# Side-chain requirements of a minibinder against an HTH cro/C1-type protein

The starting design was a helical minibinder of 72 residues that could not be placed with confidence on its target, an HTH cro/C1-type domain-containing protein from Actinomycetota. All structures and binding effects described here were computed, and none was measured.

Target sequence, possibly a single domain of the protein: MSEDEGVLAARVDHLFRTVRADDGGEYTFEEVAEAIRAKGGPTISATYLWQLRKGVRDNPTKRHVEALASFFGVPPAYFFDAAEAARIDAELTLLNALRDAPVRQLALRARGLSDKSLATIAEMVERVRELEGLSQEDGSR

Starting binder sequence: SRRRSLRRGSPEFRRFLRKLRRLKREARRESKSGNEITDILMGAFLEEYGDDEDEDDEEVQEVWDNFREALA

Here is the predicted structure of the unmutated complex.
């Protein structure tokens, strides 16, 4: 199997297309750059993000990769590991099918947590559901 | 350098701004979205003036911001 040139660009492009802003639209490059800077991340310019997305540049620093991964809620390996990229892309497609925006955002933020942490969170969610009376049945099943 | 010649008010800045305005009008006639228009304009700018030096990213962004403000 031959390696794809522009694989980084394709993965950046896919993230912009699938990880949506609260209004359902794509983030602009300016929004991503500002959000990274506002959270204390490295300076990364909107024009540089455009170049990464289009494949004009393919040599981001480690800090740039980490900041992009953090913004989009994916592990840094997403950009460089084909098996991880395929798995995460499938998960993002499934998550984007969720209609409830707050639920979708919670699910996106939970990505990358360990199996143990996810099990703990699931238990917490079930307890909250029981307290709110949202368990459909007795929950014994 | 080429980026320094693109100060607001310079002949090179005004000439390229006219090109970007033409591209913007053409994209609007084709009913392209705001994001698609931005992609076209940023692409034209970076194809002409982007040179990939890491130390230059902030300078490239400043020049692009000047065009973006003038296009608004």

Each variant was made from the working design, meaning the best binder up to that point, and was compared with it. Mutations always refer to the binder.

## Helices 2 and 3 and the loop between them

The first variant, Met42→Leu + Phe45→Thr, changed two hydrophobic residues of helix 2, neither of which had assignable contacts in the starting design. It ranked worse, and its position on the target remained uncertain. The loss of nonpolar surface may have mattered, but the effects of the two mutations could not be separated.

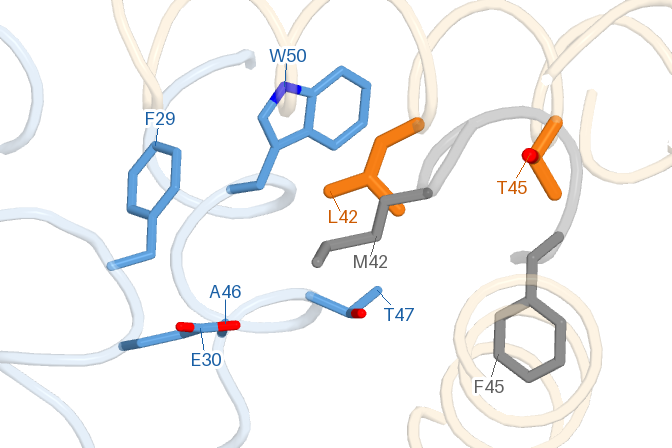
Met42→Leu + Phe45→Thr, with old side chains in gray, new ones in orange and target Phe29, Glu30, Ala46, Thr47 and Trp50 in blue. Only one of the repeated predictions is pictured each time, with dashes for its possible hydrogen bonds; the text counts only contacts that most of the models share.

Phe45→Trp enlarged the aromatic ring at one of those positions and left Met42 in place. This variant was less likely to bind, by the model. No reliable arrangement of the complex emerged, so no contacts were available to explain the result.

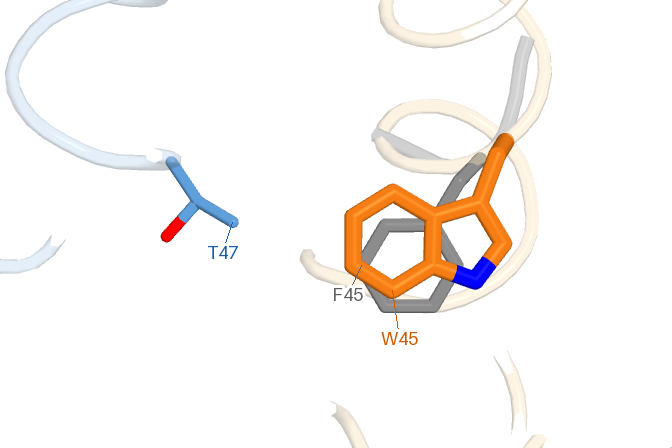
Phe45→Trp, shown with target Thr47.

In helix 3, Glu58→His replaced an acidic residue whose partners were likewise undefined. The mutation was predicted to boost binding, and the variant became the working design. The binder now adopted a defined position, with His58 resting against target Thr43. That contact may have helped, as may the removal of a charge from a very acidic stretch of the binder.

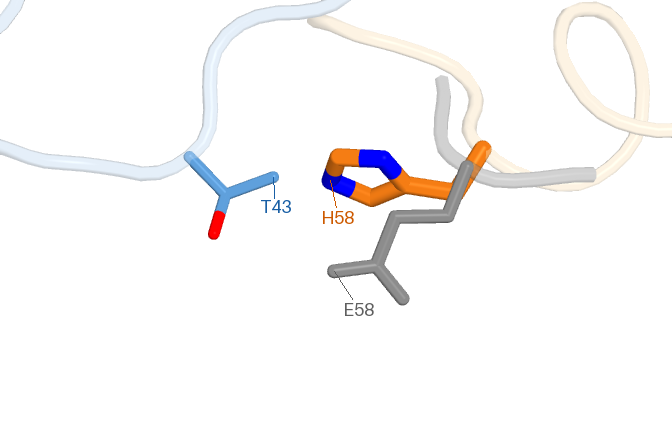
Glu58→His, shown with target Thr43.

Asp54→Tyr + Asp56→Arg altered the loop preceding helix 3. The backbone of Asp54 had hydrogen-bonded to target Arg57, while Asp56 had hydrogen-bonded to target Ser45 and lain against both it and Tyr48. The variant ranked about the same and was not kept. Tyr54 packed and hydrogen-bonded with target His64, Arg56 found no lasting partner, and binder Asp57 gained a salt bridge to target Arg57. The gains and losses probably offset each other.

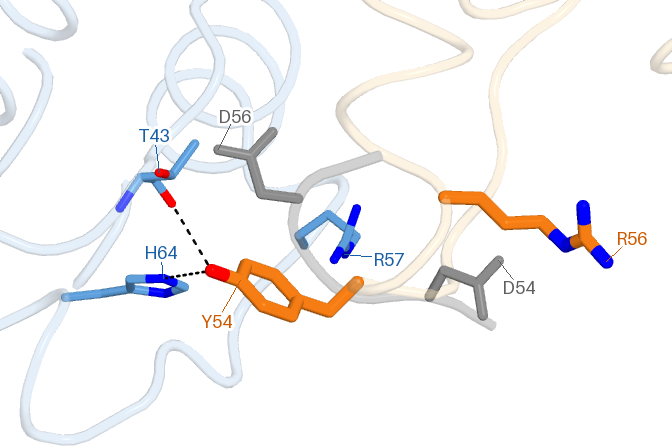
Asp54→Tyr + Asp56→Arg with target Thr43, Arg57 and His64, the old binder superimposed on the new pose.

Trp64→Glu put a carboxylate in place of a helix 3 ring that had covered target Thr47. It was predicted to destabilize the complex greatly, and the binder lost its defined position. Glutamate probably could not replace the broad packing surface of the indole.

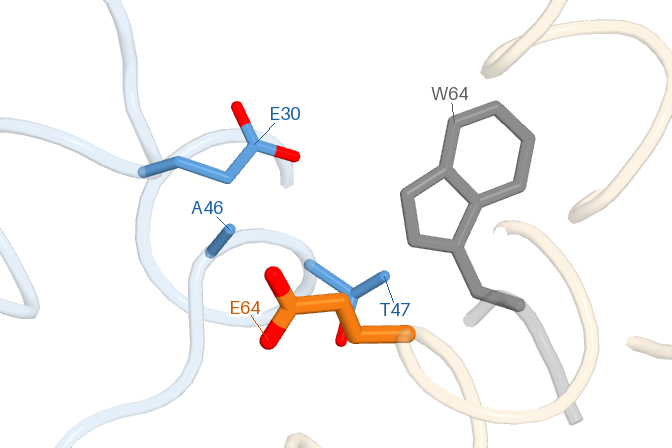
Trp64→Glu with target Glu30, Ala46 and Thr47, the variant superimposed on the earlier design's pose.

## Helix 2 and its surroundings

Leu46→Tyr changed a helix 2 residue that had nestled against target Thr47, Trp50 and Gln51. The variant ranked worse and could not be placed reliably. Tyrosine added both bulk and a hydroxyl group, and the polar tip of the longer side chain may have been hard to accommodate there.

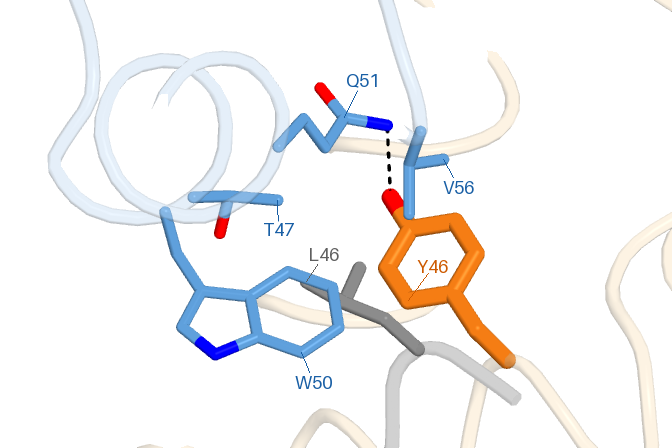
Leu46→Tyr, shown with target Thr47, Trp50, Gln51 and Val56.

Leu46→Asn + Asp56→Phe made the same packing position polar and replaced the loop aspartate that had touched target Ser45 and Tyr48. Together they were predicted to diminish binding, and the geometry of the complex became uncertain. Lost nonpolar packing in the helix, lost hydrogen bonding in the loop, or both could have been responsible.

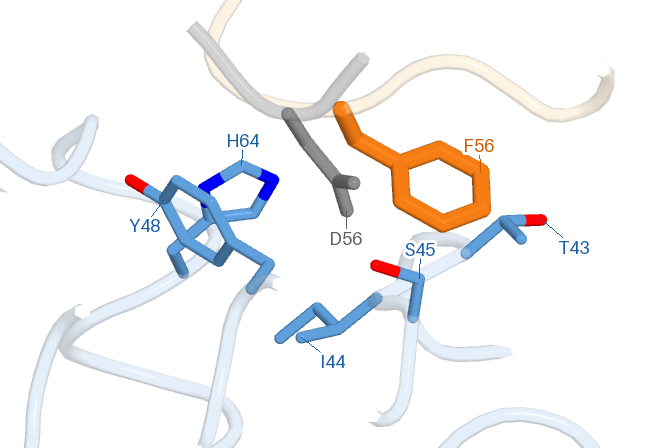
Asp56→Phe, shown with target Thr43, Ile44, Ser45, Tyr48 and His64.

Asn35→Glu + Leu46→Tyr combined the tyrosine with a mutation earlier in helix 2, where Asn35 had hydrogen-bonded to the backbone of target Glu26. By the model, this variant was far less likely to bind, and it had no dependable placement. Since tyrosine alone had cost less, Glu35 probably added to the penalty, perhaps by removing a hydrogen-bond donor and bringing negative charge toward target Glu26.

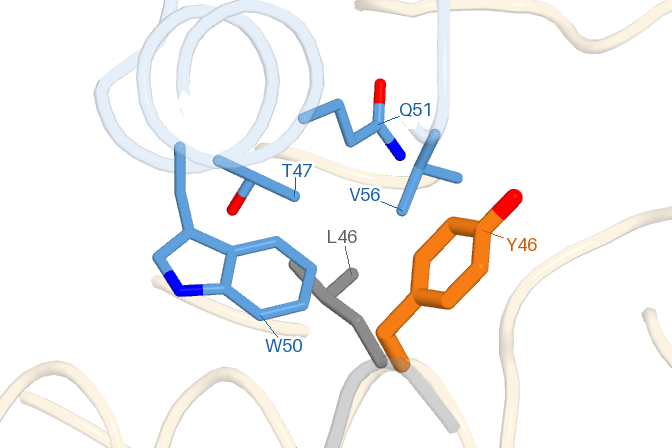
Leu46→Tyr from the paired variant, with target Thr47, Trp50, Gln51 and Val56.

Ser31→Gly + Thr38→Glu changed a loop residue and a helix 2 residue, neither of which had been in steady contact with the target. The pair was predicted to boost binding greatly, and both joined His58 in the working design. Gly31 still had no regular partner, but Glu38 lay against target Thr28 and Phe29 and hydrogen-bonded to the backbone of Phe29 and Glu30. Binder Asn35 also gained contacts with target Glu26, and binder Val60 with target Thr47.

Backbone NH groups left exposed at the start of a helix are good partners for a carboxylate. Glu38 probably capped a target helix in this way, outweighing the nearby negative charge of target Glu30, although a contribution from Gly31 could not be excluded.

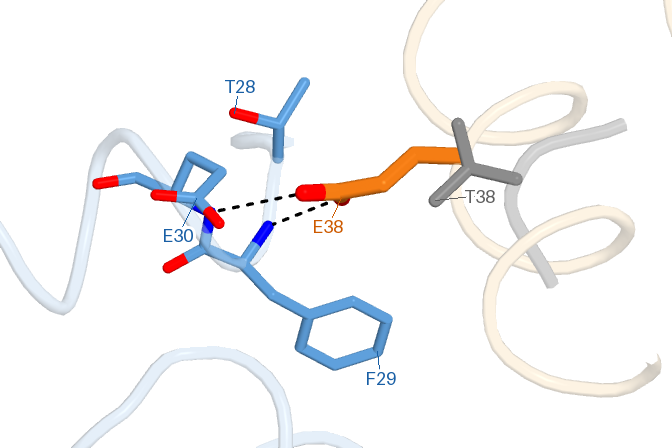
Thr38→Glu, shown with target Thr28, Phe29 and Glu30.

## The surface around target Thr47 and Trp50

Gln61→Tyr replaced a helix 3 residue that had touched target Ser45 and hydrogen-bonded to the target's Glu30 and Thr47 side chains and its Ala46 and Thr47 backbone. The variant ranked far worse. Tyr61 merely leaned on target Thr47, and the binder shifted, loosening the hold of Glu38 on target Thr28 and Phe29. New hydrogen bonds from binder Asn35 and Arg68 evidently did not compensate. The glutamine amide, which both donates and accepts hydrogen bonds, had probably kept the binder aligned.

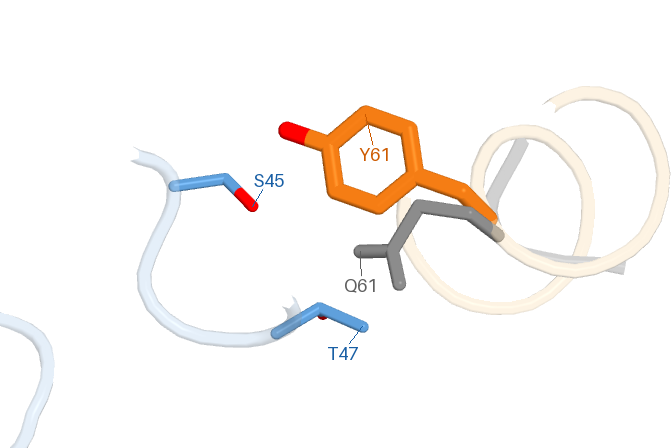
Gln61→Tyr with target Ser45 and Thr47, the old binder superimposed on the new pose.

Leu46→Phe + His58→Glu replaced the leucine, then touching target Thr47 and Trp50, and reverted the histidine, which no longer had a persistent contact. The combination was predicted to stabilize the complex and was carried forward. Phe46 reached target Gln51 as well as Thr47 and Trp50, whereas Glu58 only grazed target Thr43. Binder Asp51 traded a backbone hydrogen bond to target Arg57 for contacts with target Gln51 and Val56. Binder Asp57 gained a salt bridge to target Arg57, and binder Val60 left target Thr47.

A ring without tyrosine's hydroxyl plausibly suited this surface, though the phenylalanine was not tested separately. Histidine at binder position 58 was apparently dispensable by this stage.

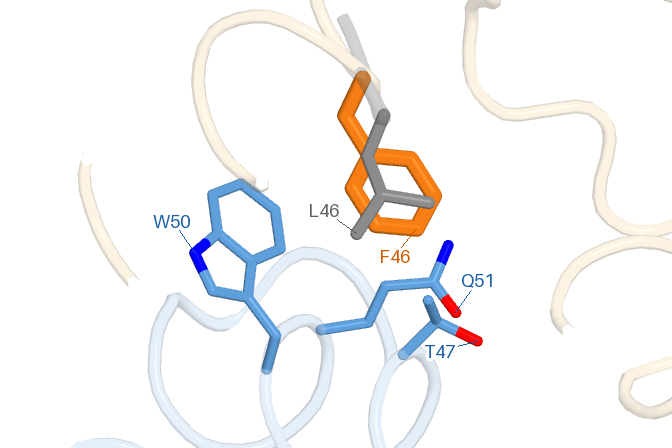
Leu46→Phe, shown with target Thr47, Trp50 and Gln51.

Met42→Gln introduced an amide where methionine had sat among target Phe29, Ala46, Thr47 and Trp50. It was predicted to diminish binding sharply, and no clear binding mode remained. Because the two side chains are similar in length, the likely cause was the cost of burying a polar group in a largely hydrophobic site.

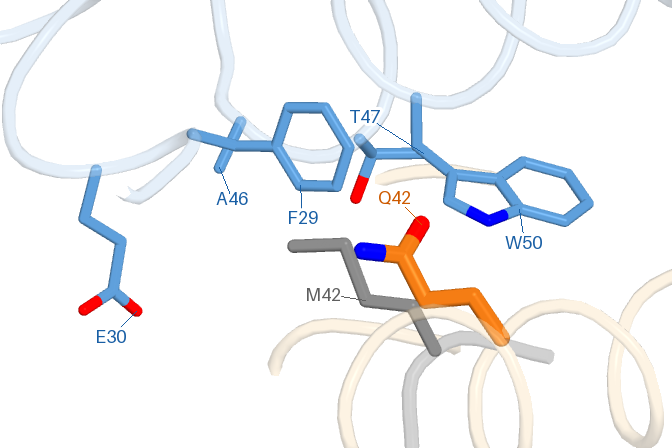
Met42→Gln, shown with target Phe29, Glu30, Ala46, Thr47 and Trp50.

Trp64→Tyr exchanged one aromatic residue for another, at a position where tryptophan now hydrogen-bonded to target Glu30 besides covering Thr47. The model made this variant far less likely to bind. Tyr64 kept the contact with target Thr47 but lost the hydrogen bond, suggesting that the indole's NH and shape mattered beyond aromatic character alone.

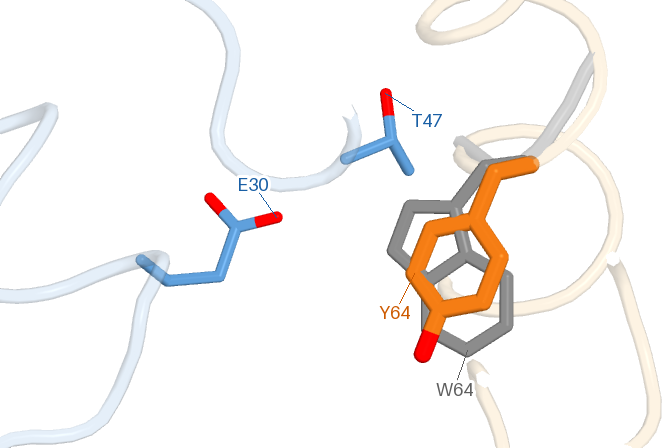
Trp64→Tyr, shown with target Glu30 and Thr47.

Phe46→Asn substituted a small polar side chain for the ring spanning target Thr47, Trp50 and Gln51. It was predicted to destabilize the complex markedly. Asn46 touched target Trp50 and hydrogen-bonded to Gln51 but no longer reached Thr47, and binder Asp51 lost its contacts with target Gln51 and Val56. The new hydrogen bond seemed a poor exchange for broad nonpolar packing.

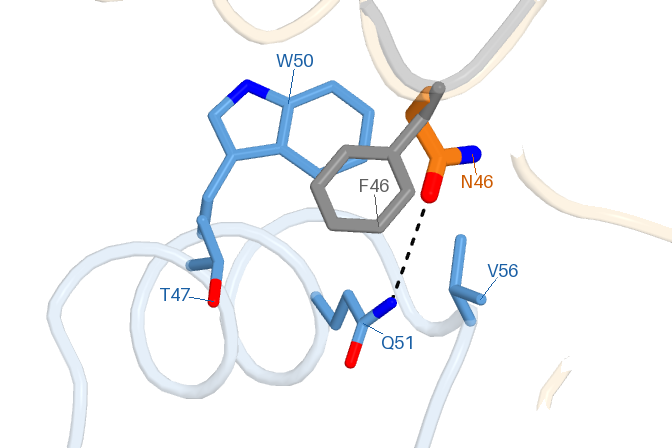
Phe46→Asn, shown with target Thr47, Trp50, Gln51 and Val56.

## Charged residues near target Glu30 and Lys54

Glu38→Gly removed the side chain that had lain against target Thr28 and Phe29 and bonded to the backbone of Phe29 and Glu30. The variant ranked far worse and had no settled position. With Gly31 still present, this result supported a role for the glutamate itself, although glycine may also have weakened helix 2.

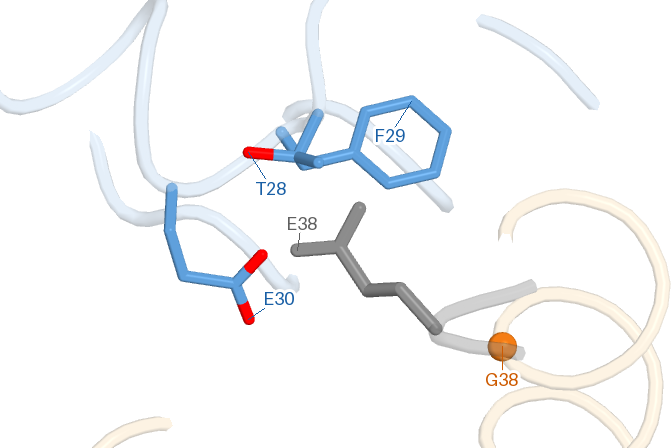
Glu38→Gly, shown with target Thr28, Phe29 and Glu30.

Asp65→Asn neutralized a helix 3 carboxylate that had sat close to the like charge of target Glu30. The mutation was predicted to diminish binding. Asn65 made only marginal contact with target Glu30, and the salt bridge between binder Asp57 and target Arg57 disappeared. Relieving repulsion should have helped, so the local contacts did not explain the outcome, and the effect may have been indirect.

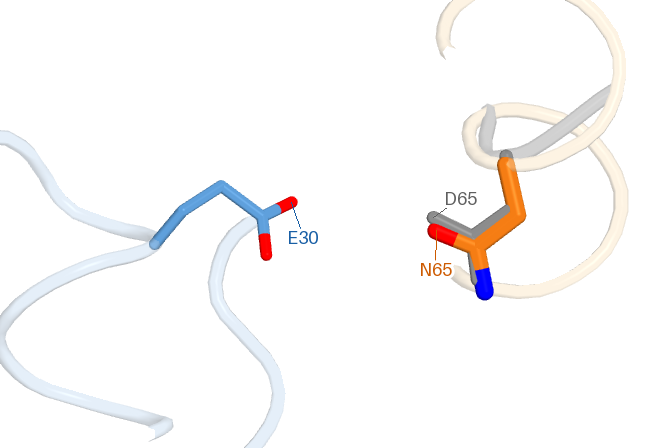
Asp65→Asn, shown with target Glu30.

Glu38→Tyr + Arg68→Gln replaced both the glutamate bonded to the target backbone and a helix 3 arginine that had packed and formed a salt bridge with target Glu30. This variant was much less likely to bind, by the model, and its orientation was unresolved. Losing interactions with both the backbone and the side chain of target Glu30 was a plausible cause, but the share of each mutation was unknown.

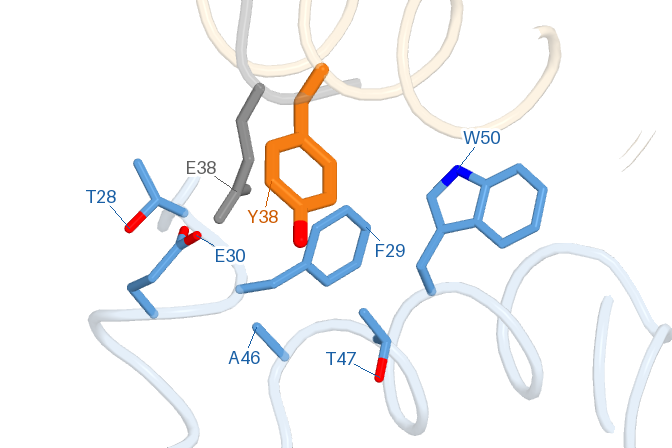
Glu38→Tyr, shown with target Thr28, Phe29, Glu30, Ala46, Thr47 and Trp50.

Asp39→Pro + Arg68→Ala changed the same arginine along with a helix 2 aspartate, which had hydrogen-bonded to target Trp50 and formed a salt bridge with target Lys54. The pair ranked far worse. Pro39 made only a backbone hydrogen bond to target Trp50, Ala68 had no consistent contact, and binder Asn35 parted from target Thr28. The lost salt bridges and proline's tendency to distort helices could each have contributed.

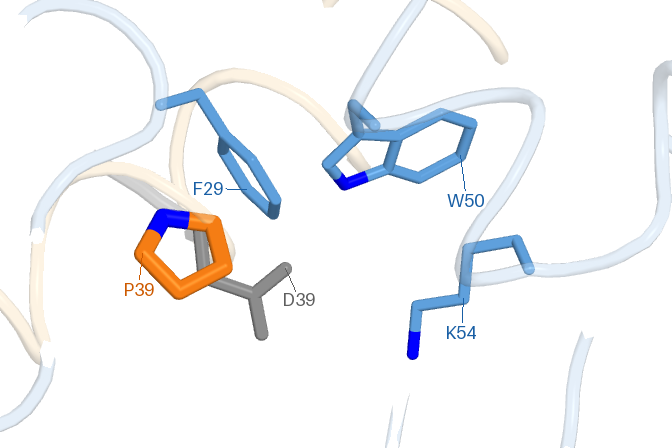
Asp39→Pro, shown with target Phe29, Trp50 and Lys54.

Glu38→Leu + Phe46→Trp placed a nonpolar residue at the contact with target Thr28, Phe29 and Glu30, and enlarged the ring facing target Thr47, Trp50 and Gln51. The mutations were predicted to destabilize the complex severely, and the binder could no longer be positioned with confidence. A leucine side chain cannot accept hydrogen bonds, and tryptophan may have been too large, but neither effect was isolated.

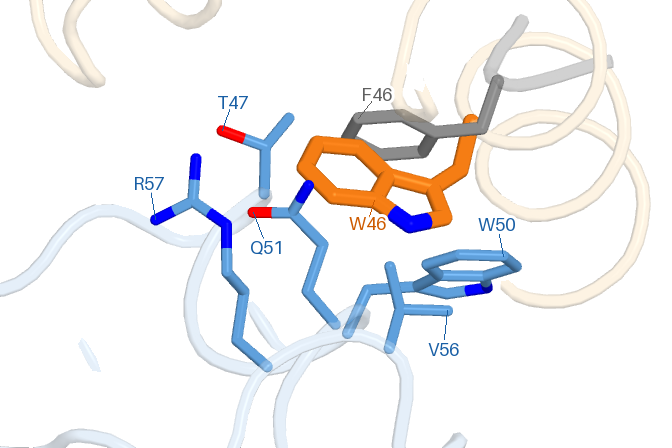
Phe46→Trp with target Thr47, Trp50, Gln51, Val56 and Arg57, the variant superimposed on the earlier design's pose.

## The interface as a whole

The best design overall was the one produced by Leu46→Phe + His58→Glu. Since position 58 had returned to glutamate, it differed from the starting design only by Ser31→Gly + Thr38→Glu + Leu46→Phe. It ranked far better than the start, and its interface was predicted with confidence.

Final binder sequence: SRRRSLRRGSPEFRRFLRKLRRLKREARREGKSGNEIEDILMGAFFEEYGDDEDEDDEEVQEVWDNFREALA

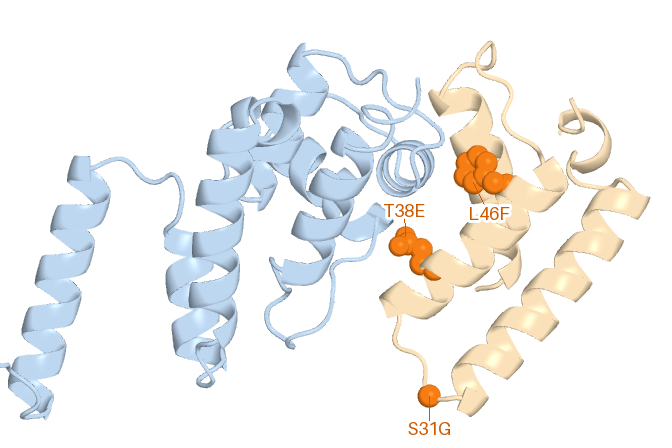
The whole final complex, with the target in pale blue, the binder in pale orange and the side chains that differ from the start as orange spheres.

On binder helix 2, the predictions favored a hydrophobic center flanked by polar contacts. Methionine at position 42 and phenylalanine at 46 covered the surface around target Thr47 and Trp50, while glutamate at 38 engaged the backbone of target Phe29 and Glu30. Binder Asn35, beside target Glu26, and binder Asp39, paired with target Lys54, also appeared worth keeping, although each was changed only in combination.

On helix 3, the predictions favored a glutamine amide at position 61 and a tryptophan indole at 64, each linking target Glu30 and Thr47. Aspartate was preferred to asparagine at 65, and arginine at 68 supplied a salt bridge to target Glu30, though its contribution was never isolated. Binder Asp51 and Asp57 complemented target Arg57, while nearby binder positions 54, 56 and 58 appeared more tolerant of change.

The changes to avoid, by these predictions, were polar side chains at binder positions 42 and 46, tryptophan at 45, tyrosine at 61, tyrosine or glutamate at 64, and loss of the carboxylate at 38. Proximity to the negative charge of target Glu30 was not in itself a reason to remove an acidic residue from the binder.